Editing a minibinder against a Gordonia DUF3263 protein

The target is a DUF3263 domain-containing protein from Gordonia: MARSATVGHADELIRFARAWAPFGGPGDEVFVTFGVGQAEFYQRVMSALATNSGGLPVCEAADLQRHCRRQLALLRAGARPSR

The starting design is a minibinder of 94 residues: PPPSPAELARRLREVLRLAEETGDLLRASERFLDVFVEASRGDPAYRRRVERYEEFHDYHRRRARGPGSESARLAYEFFAALSRILIDFLERAQ

A model of the two together, with the target as the first chain:
Amino acid sequence: MARSATVGHADELIRFARAWAPFGGPGDEVFVTFGVGQAEFYQRVMSALATNSGGLPVCEAADLQRHCRRQLALLRAGARPSR
Amino acid sequence: PPPSPAELARRLREVLRLAEETGDLLRASERFLDVFVEASRGDPAYRRRVERYEEFHDYHRRRARGPGSESARLAYEFFAALSRILIDFLERAQ
């Protein structure tokens, strides 16, 4: 309970987001894995992309950033929790 | 019956070792998923979560160009991260 997952390195966050993006992003897997909510997760991924692309080509990094912004907007609107 | 907490932790550690020793991340992901599927018997909510993991694994497996490919790594990283957390939980007394 008190032992939530430690926040991973920027590269780990980016890889996790990439892996789940085809499924509309991770759901509760974020909290289990990193101990944070989905909104905070996407903010951290975008921050990581801005400072370290995780070795991604520029176009892939841009695509992932757009995906994160879209998901964050959806979460803030309350329209679509991840499944 | 579902495996005991100690047995589950042991199996997950074995899969982590398999991945480290062989580099076969597709096989490692399959082994993680086998453990999760077995552990989900008799728990419908957990079974639905594991079914989502099955779809996730299948997606990346079908795109993998080899056992150490990027697609294989993306799937493996999720399962390994989840498993390390579960091992910690299962092995600690409190």

The site on the target comprises a helical stretch carrying Arg15, Phe16, Arg18, Ala19 and Trp20, a loop carrying Pro22, Phe23 and Pro26, and another helical stretch carrying Glu29, Val32 and Thr33. The binder meets it with helices 3 and 4. All structures here are computed, and every effect on binding is a prediction drawn from them, not a measurement. Each variant is made from the running best, which at first is the starting design.

1. How is E55A, in binder helix 3, expected to bind relative to the running best? Result: likely comparably. Glu55 only grazes target Phe23, and alanine does the same, while binder Leu74 loses its packing against target Ala19. The acidic side chain appears to contribute little, and the starting design stays.

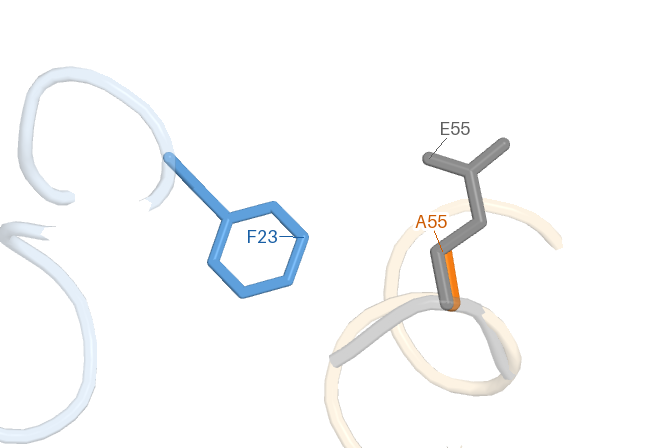
E55A beside target Phe23, with the old side chain in gray, the new one in orange and the target in blue. The close-ups each come from a single predicted structure, whose polar contacts are dashed; the text goes by what most predictions agree on, which may be fewer bonds.

2. Is H60Y, in helix 3, an upgrade over the running best? Result: yes, it is a predicted upgrade. His60 rests against target Ala19 and hydrogen-bonds to its backbone, and Tyr60 does both as well. Elsewhere, binder Arg52 loses its salt bridge to target Glu29, and binder Leu74 its packing against target Arg15. The larger ring may fill this spot better, though the contacts alone do not explain the gain. H60Y is carried forward.

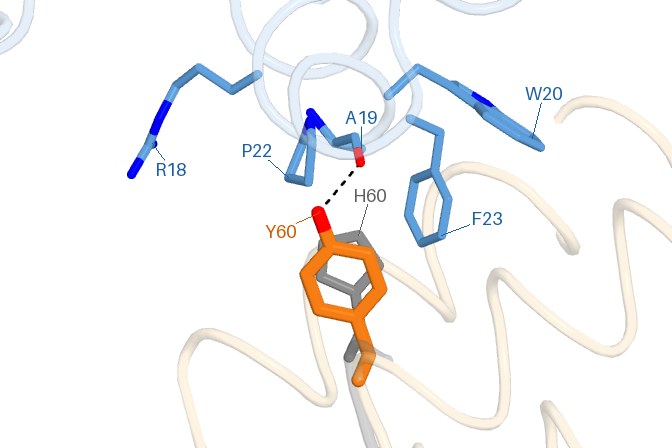
H60Y with target Arg18, Ala19, Trp20, Pro22 and Phe23.

3. What is the binding outcome of L82Q, in helix 4? Result: greatly improved predicted binding. In the running best, Leu82 merely brushes target Val32, whereas Gln82 forms a hydrogen bond to target Thr33. Binder Ile85 stops packing against that threonine. A plausible reading is that an underused hydrophobic side chain gives way to an amide with a polar partner within reach. L82Q joins H60Y in the running best.

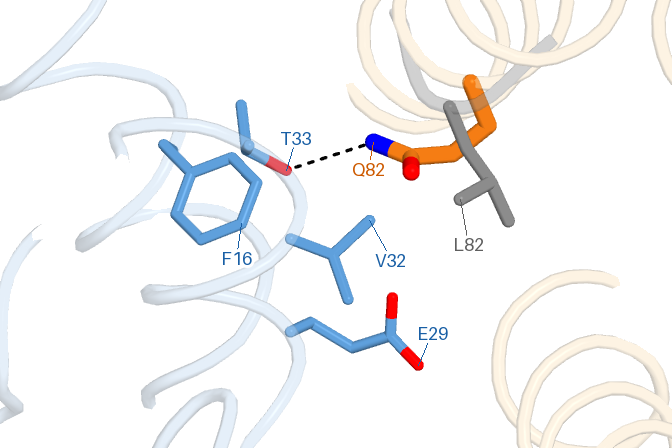
L82Q with target Phe16, Glu29, Val32 and Thr33.

4. How does T22S, in helix 1, look for binding? Result: unremarkable, with modelled binding about the same. Neither threonine nor serine makes a lasting contact with the target, so removing a methyl group here probably leaves the interface undisturbed. The edit is not kept.

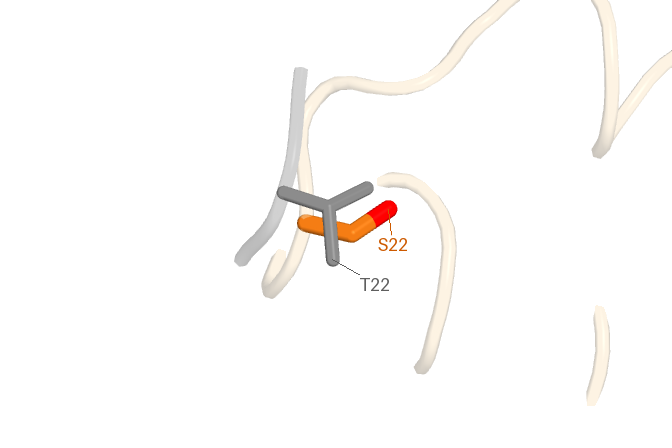
T22S, with no target residue close enough to be drawn.

5. What effect does R52H, in helix 3, have on binding to the target? Result: unfavourable, as predicted binding suffers. Arg52 now makes only glancing contact with target Trp20, Pro26 and Glu29, and histidine retains just the touch on Trp20. The long, positive arginine may offer useful attraction to the acidic Glu29 even without a salt bridge, which a shorter, mostly neutral histidine would lack. Arg52 stays.

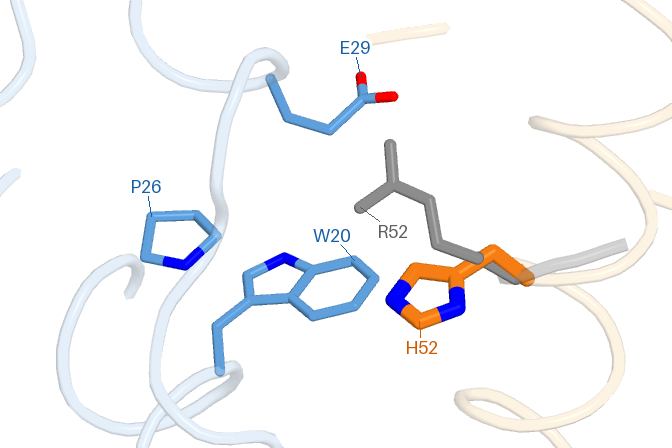
R52H with target Trp20, Pro26 and Glu29.

6. How is E55A expected to fare now that the running best carries Tyr60 and Gln82? Result: likely comparably again. Glutamate and alanine each just skim target Phe23. The same answer in two backgrounds suggests that this helix 3 position lies at the margin of the interface. Glu55 remains.

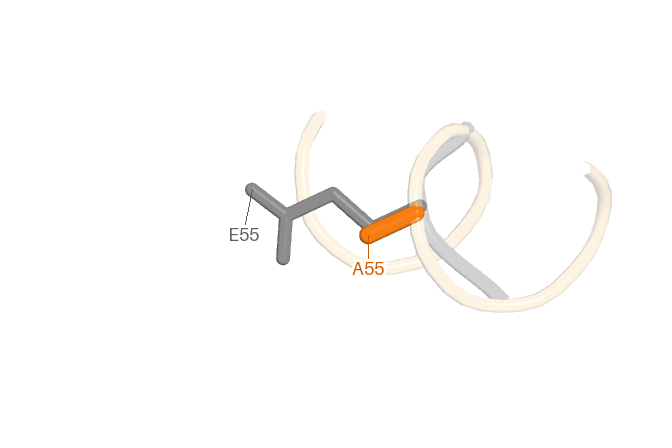
E55A, with no target residue near enough to appear.

7. Is E70D, in helix 4, an upgrade for binding? Result: no, it is predicted to be a sideways move. Glu70 forms a salt bridge with target Arg18, and aspartate keeps it despite being one methylene shorter. The flexible arginine can probably accommodate either reach. The running best keeps Glu70.

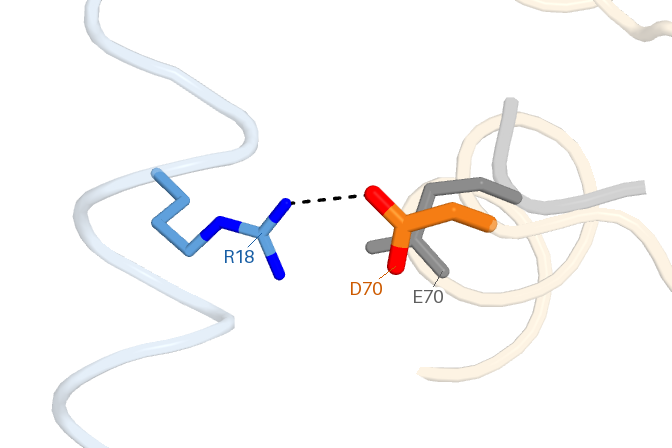
E70D with target Arg18.

8. How would we characterise the outcome of F56V, in helix 3? Result: severely impaired predicted binding. Phe56 lies against target Ala19, Trp20 and Phe23, and with valine the binder has no reliable modelled position on the target. A small, branched side chain probably cannot span this largely aromatic patch as a phenyl ring does, and valine is also less at home in a helix. Phe56 stays.

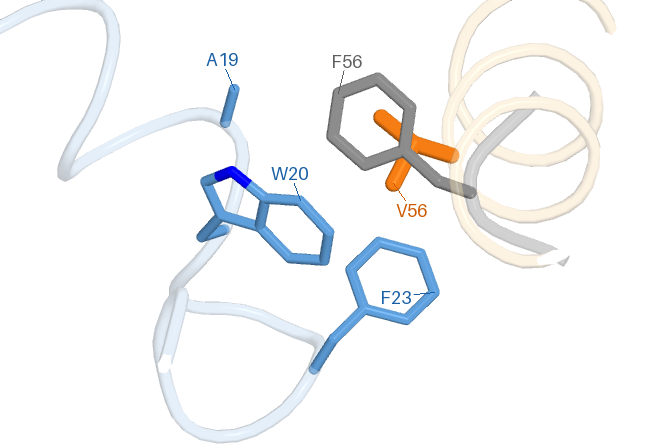
F56V with target Ala19, Trp20 and Phe23.

9. How does F89L, in helix 4, look for binding? Result: unremarkable, with expected binding essentially unchanged. Neither Phe89 nor leucine is in steady contact with the target. Losing an aromatic ring seems to cost little where it has no partner across the interface and the replacement is still hydrophobic. The edit is left behind.

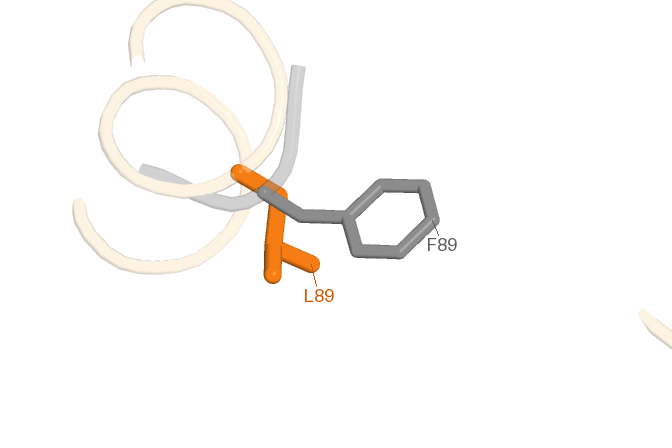
F89L, with no target residue within drawing distance.

10. What does F56I do to binding? Result: it is very unfavourable, and predicted binding suffers badly. The fit of Phe56 against target Ala19, Trp20 and Phe23 gives way to a complex that cannot be modelled with confidence. Isoleucine is larger than valine and strongly hydrophobic, so greasiness alone seems insufficient, and the ring's flat shape and reach may matter. The running best is unchanged.

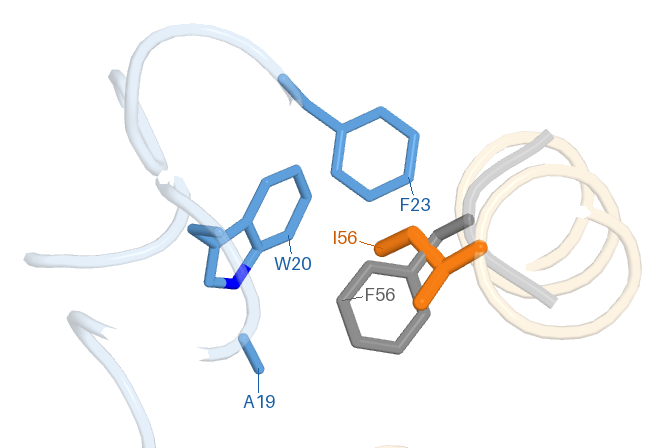
F56I with target Ala19, Trp20 and Phe23.

11. How is R49Q, in helix 3, expected to compare with the running best? Result: binding is likely impaired. Arg49, paired with target Asp28 in the starting design, now forms a salt bridge with target Glu29, and glutamine replaces that with a hydrogen bond. Binder Gln82 gains packing against Glu29, while binder Leu74 loses it against target Ala19. A neutral amide appears to be an incomplete substitute for a positive charge beside this carboxylate. Arg49 stays.

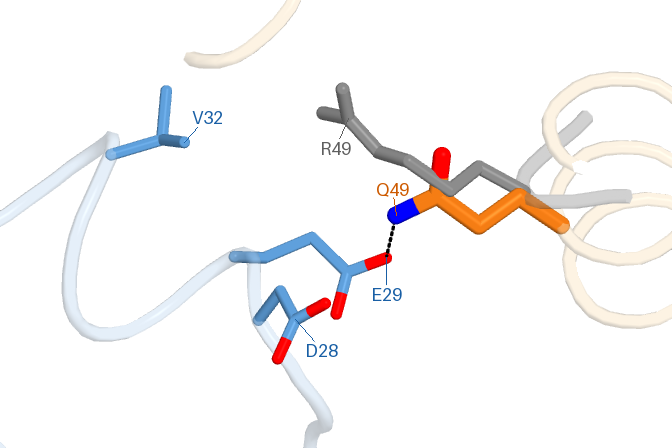
R49Q with target Asp28, Glu29 and Val32.

12. Is F78E, in helix 4, an upgrade? Result: no, it is a steep predicted downgrade. Phe78 sits against target Phe16, Trp20 and Glu29. Glutamate still meets both aromatic residues and adds a hydrogen bond to Trp20, but no longer lies against Glu29. Binder Leu74 and Ile85 also lose their packing with target Ala19 and Val32, respectively. The new bond probably cannot repay the loss of the ring, especially with a negative charge placed among aromatic side chains and near another acid. The edit is dropped.

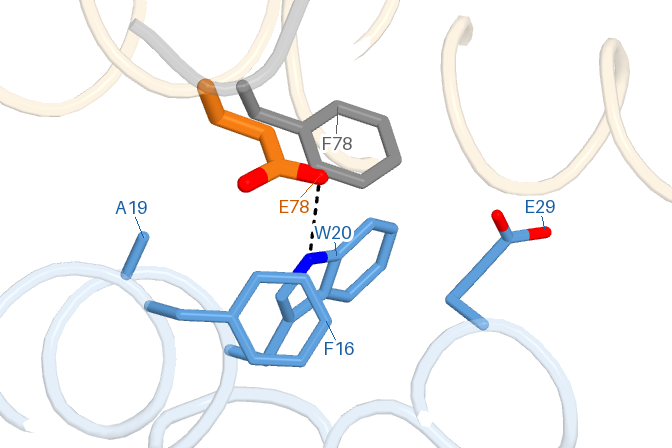
F78E with target Phe16, Ala19, Trp20 and Glu29.

13. What is the binding outcome of Y60I, in helix 3? Result: greatly impaired binding, by prediction. Tyr60 leans on target Ala19 and hydrogen-bonds to its backbone, while the isoleucine variant finds no dependable placement. Histidine and tyrosine both offer a flat ring with a hydrogen-bond donor. Isoleucine has neither feature, and either loss could be responsible. Tyr60 is retained.

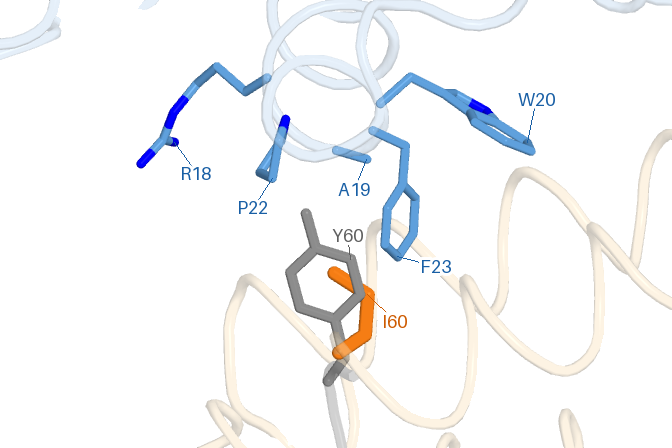
Y60I with target Arg18, Ala19, Trp20, Pro22 and Phe23.

14. How does F56H look for binding? Result: very poor, with computed binding deteriorating sharply. Where Phe56 nestles against target Ala19, Trp20 and Phe23, histidine leaves the arrangement of the complex uncertain. It is flat and aromatic, but smaller and more polar. Taken with valine and isoleucine, this suggests that the patch needs a ring that is both large and hydrophobic. Phe56 stays.

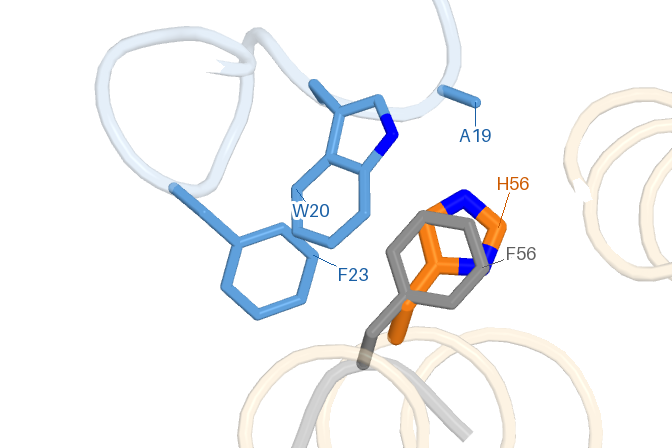
F56H with target Ala19, Trp20 and Phe23.

15. What effect does F78V have on binding? Result: strongly unfavourable, with much weaker binding predicted. Valine keeps the contacts of Phe78 with target Phe16 and Trp20 but loses the one with Glu29, and binder Arg49 gains packing against target Val32. Since valine is uncharged, charge cannot be the whole explanation at this position. The loss it shares with glutamate is the broad ring that extends to Glu29. The edit is not kept.

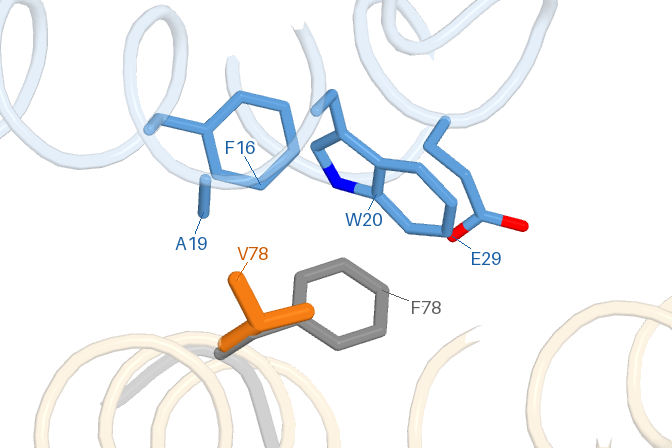
F78V with target Phe16, Ala19, Trp20 and Glu29.

16. How is L74F, in helix 4, expected to bind relative to the running best? Result: likely about as well. Leu74 rests on target Ala19, and phenylalanine extends that contact to target Arg15 and Arg18. The wider footprint brings no clear benefit, perhaps because lying against flexible, charged side chains adds little. Leu74 remains.

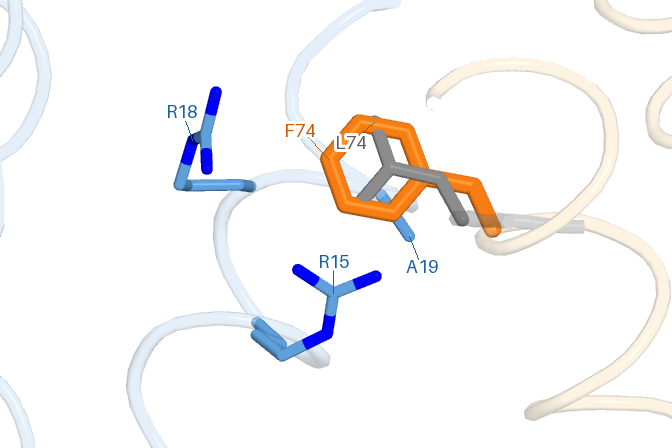
L74F with target Arg15, Arg18 and Ala19.

17. Is F78P an upgrade over the running best? Result: no, it is a large predicted downgrade. Phe78 covers target Phe16, Trp20 and Glu29, whereas the proline variant yields no trustworthy bound structure. Proline removes the aromatic ring, as the other edits here do, and it may also distort helix 4 because it lacks the backbone NH that helical hydrogen bonding uses. Phe78 stays.

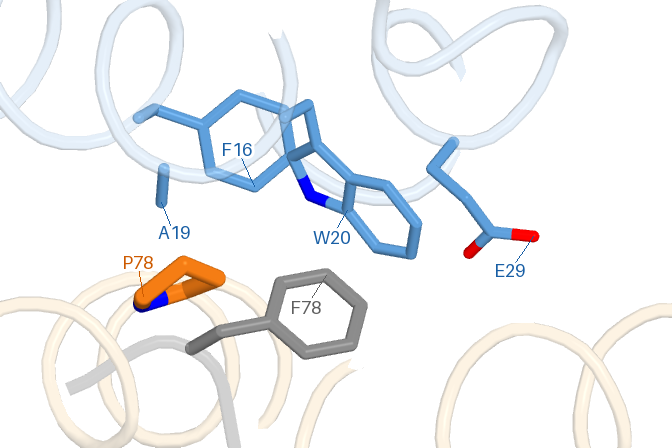
F78P with target Phe16, Ala19, Trp20 and Glu29.

The overall best design carries H60Y and L82Q. It is predicted to bind far better than the starting design, and its interface is modelled with confidence.

Its sequence is: PPPSPAELARRLREVLRLAEETGDLLRASERFLDVFVEASRGDPAYRRRVERYEEFHDYYRRRARGPGSESARLAYEFFAAQSRILIDFLERAQ

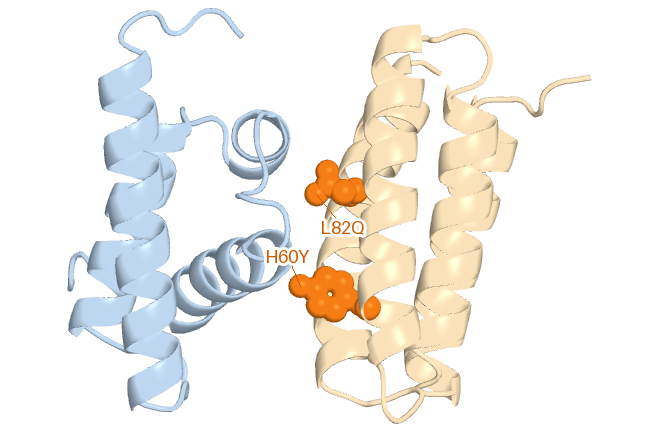
The whole final complex, with the target in pale blue, the binder in pale orange and the side chains changed by H60Y and L82Q as orange spheres.

So what does this target want from a binder? The predictions favour an aromatic centre: binder Phe56 against target Ala19, Trp20 and Phe23, and binder Phe78 against target Phe16, Trp20 and Glu29. At binder position 60 they favour a ring that can hydrogen-bond to the backbone of target Ala19, with tyrosine ahead of histidine.

Around that centre, they favour matched polar partners: glutamine at binder position 82 for target Thr33, and arginines at 49 and 52 near target Glu29. Either acid serves at binder position 70 opposite target Arg18, and either leucine or phenylalanine at 74. Binder Tyr53, Tyr59, Glu77 and Ile85 also contact the target in the model, but no variant tests them. The edits at binder positions 22, 55 and 89 make little predicted difference.

The predictions argue against trading the phenyl rings at 56 and 78 for smaller, branched or more polar side chains, and against proline at 78, isoleucine at 60 or giving up the arginines at 49 and 52.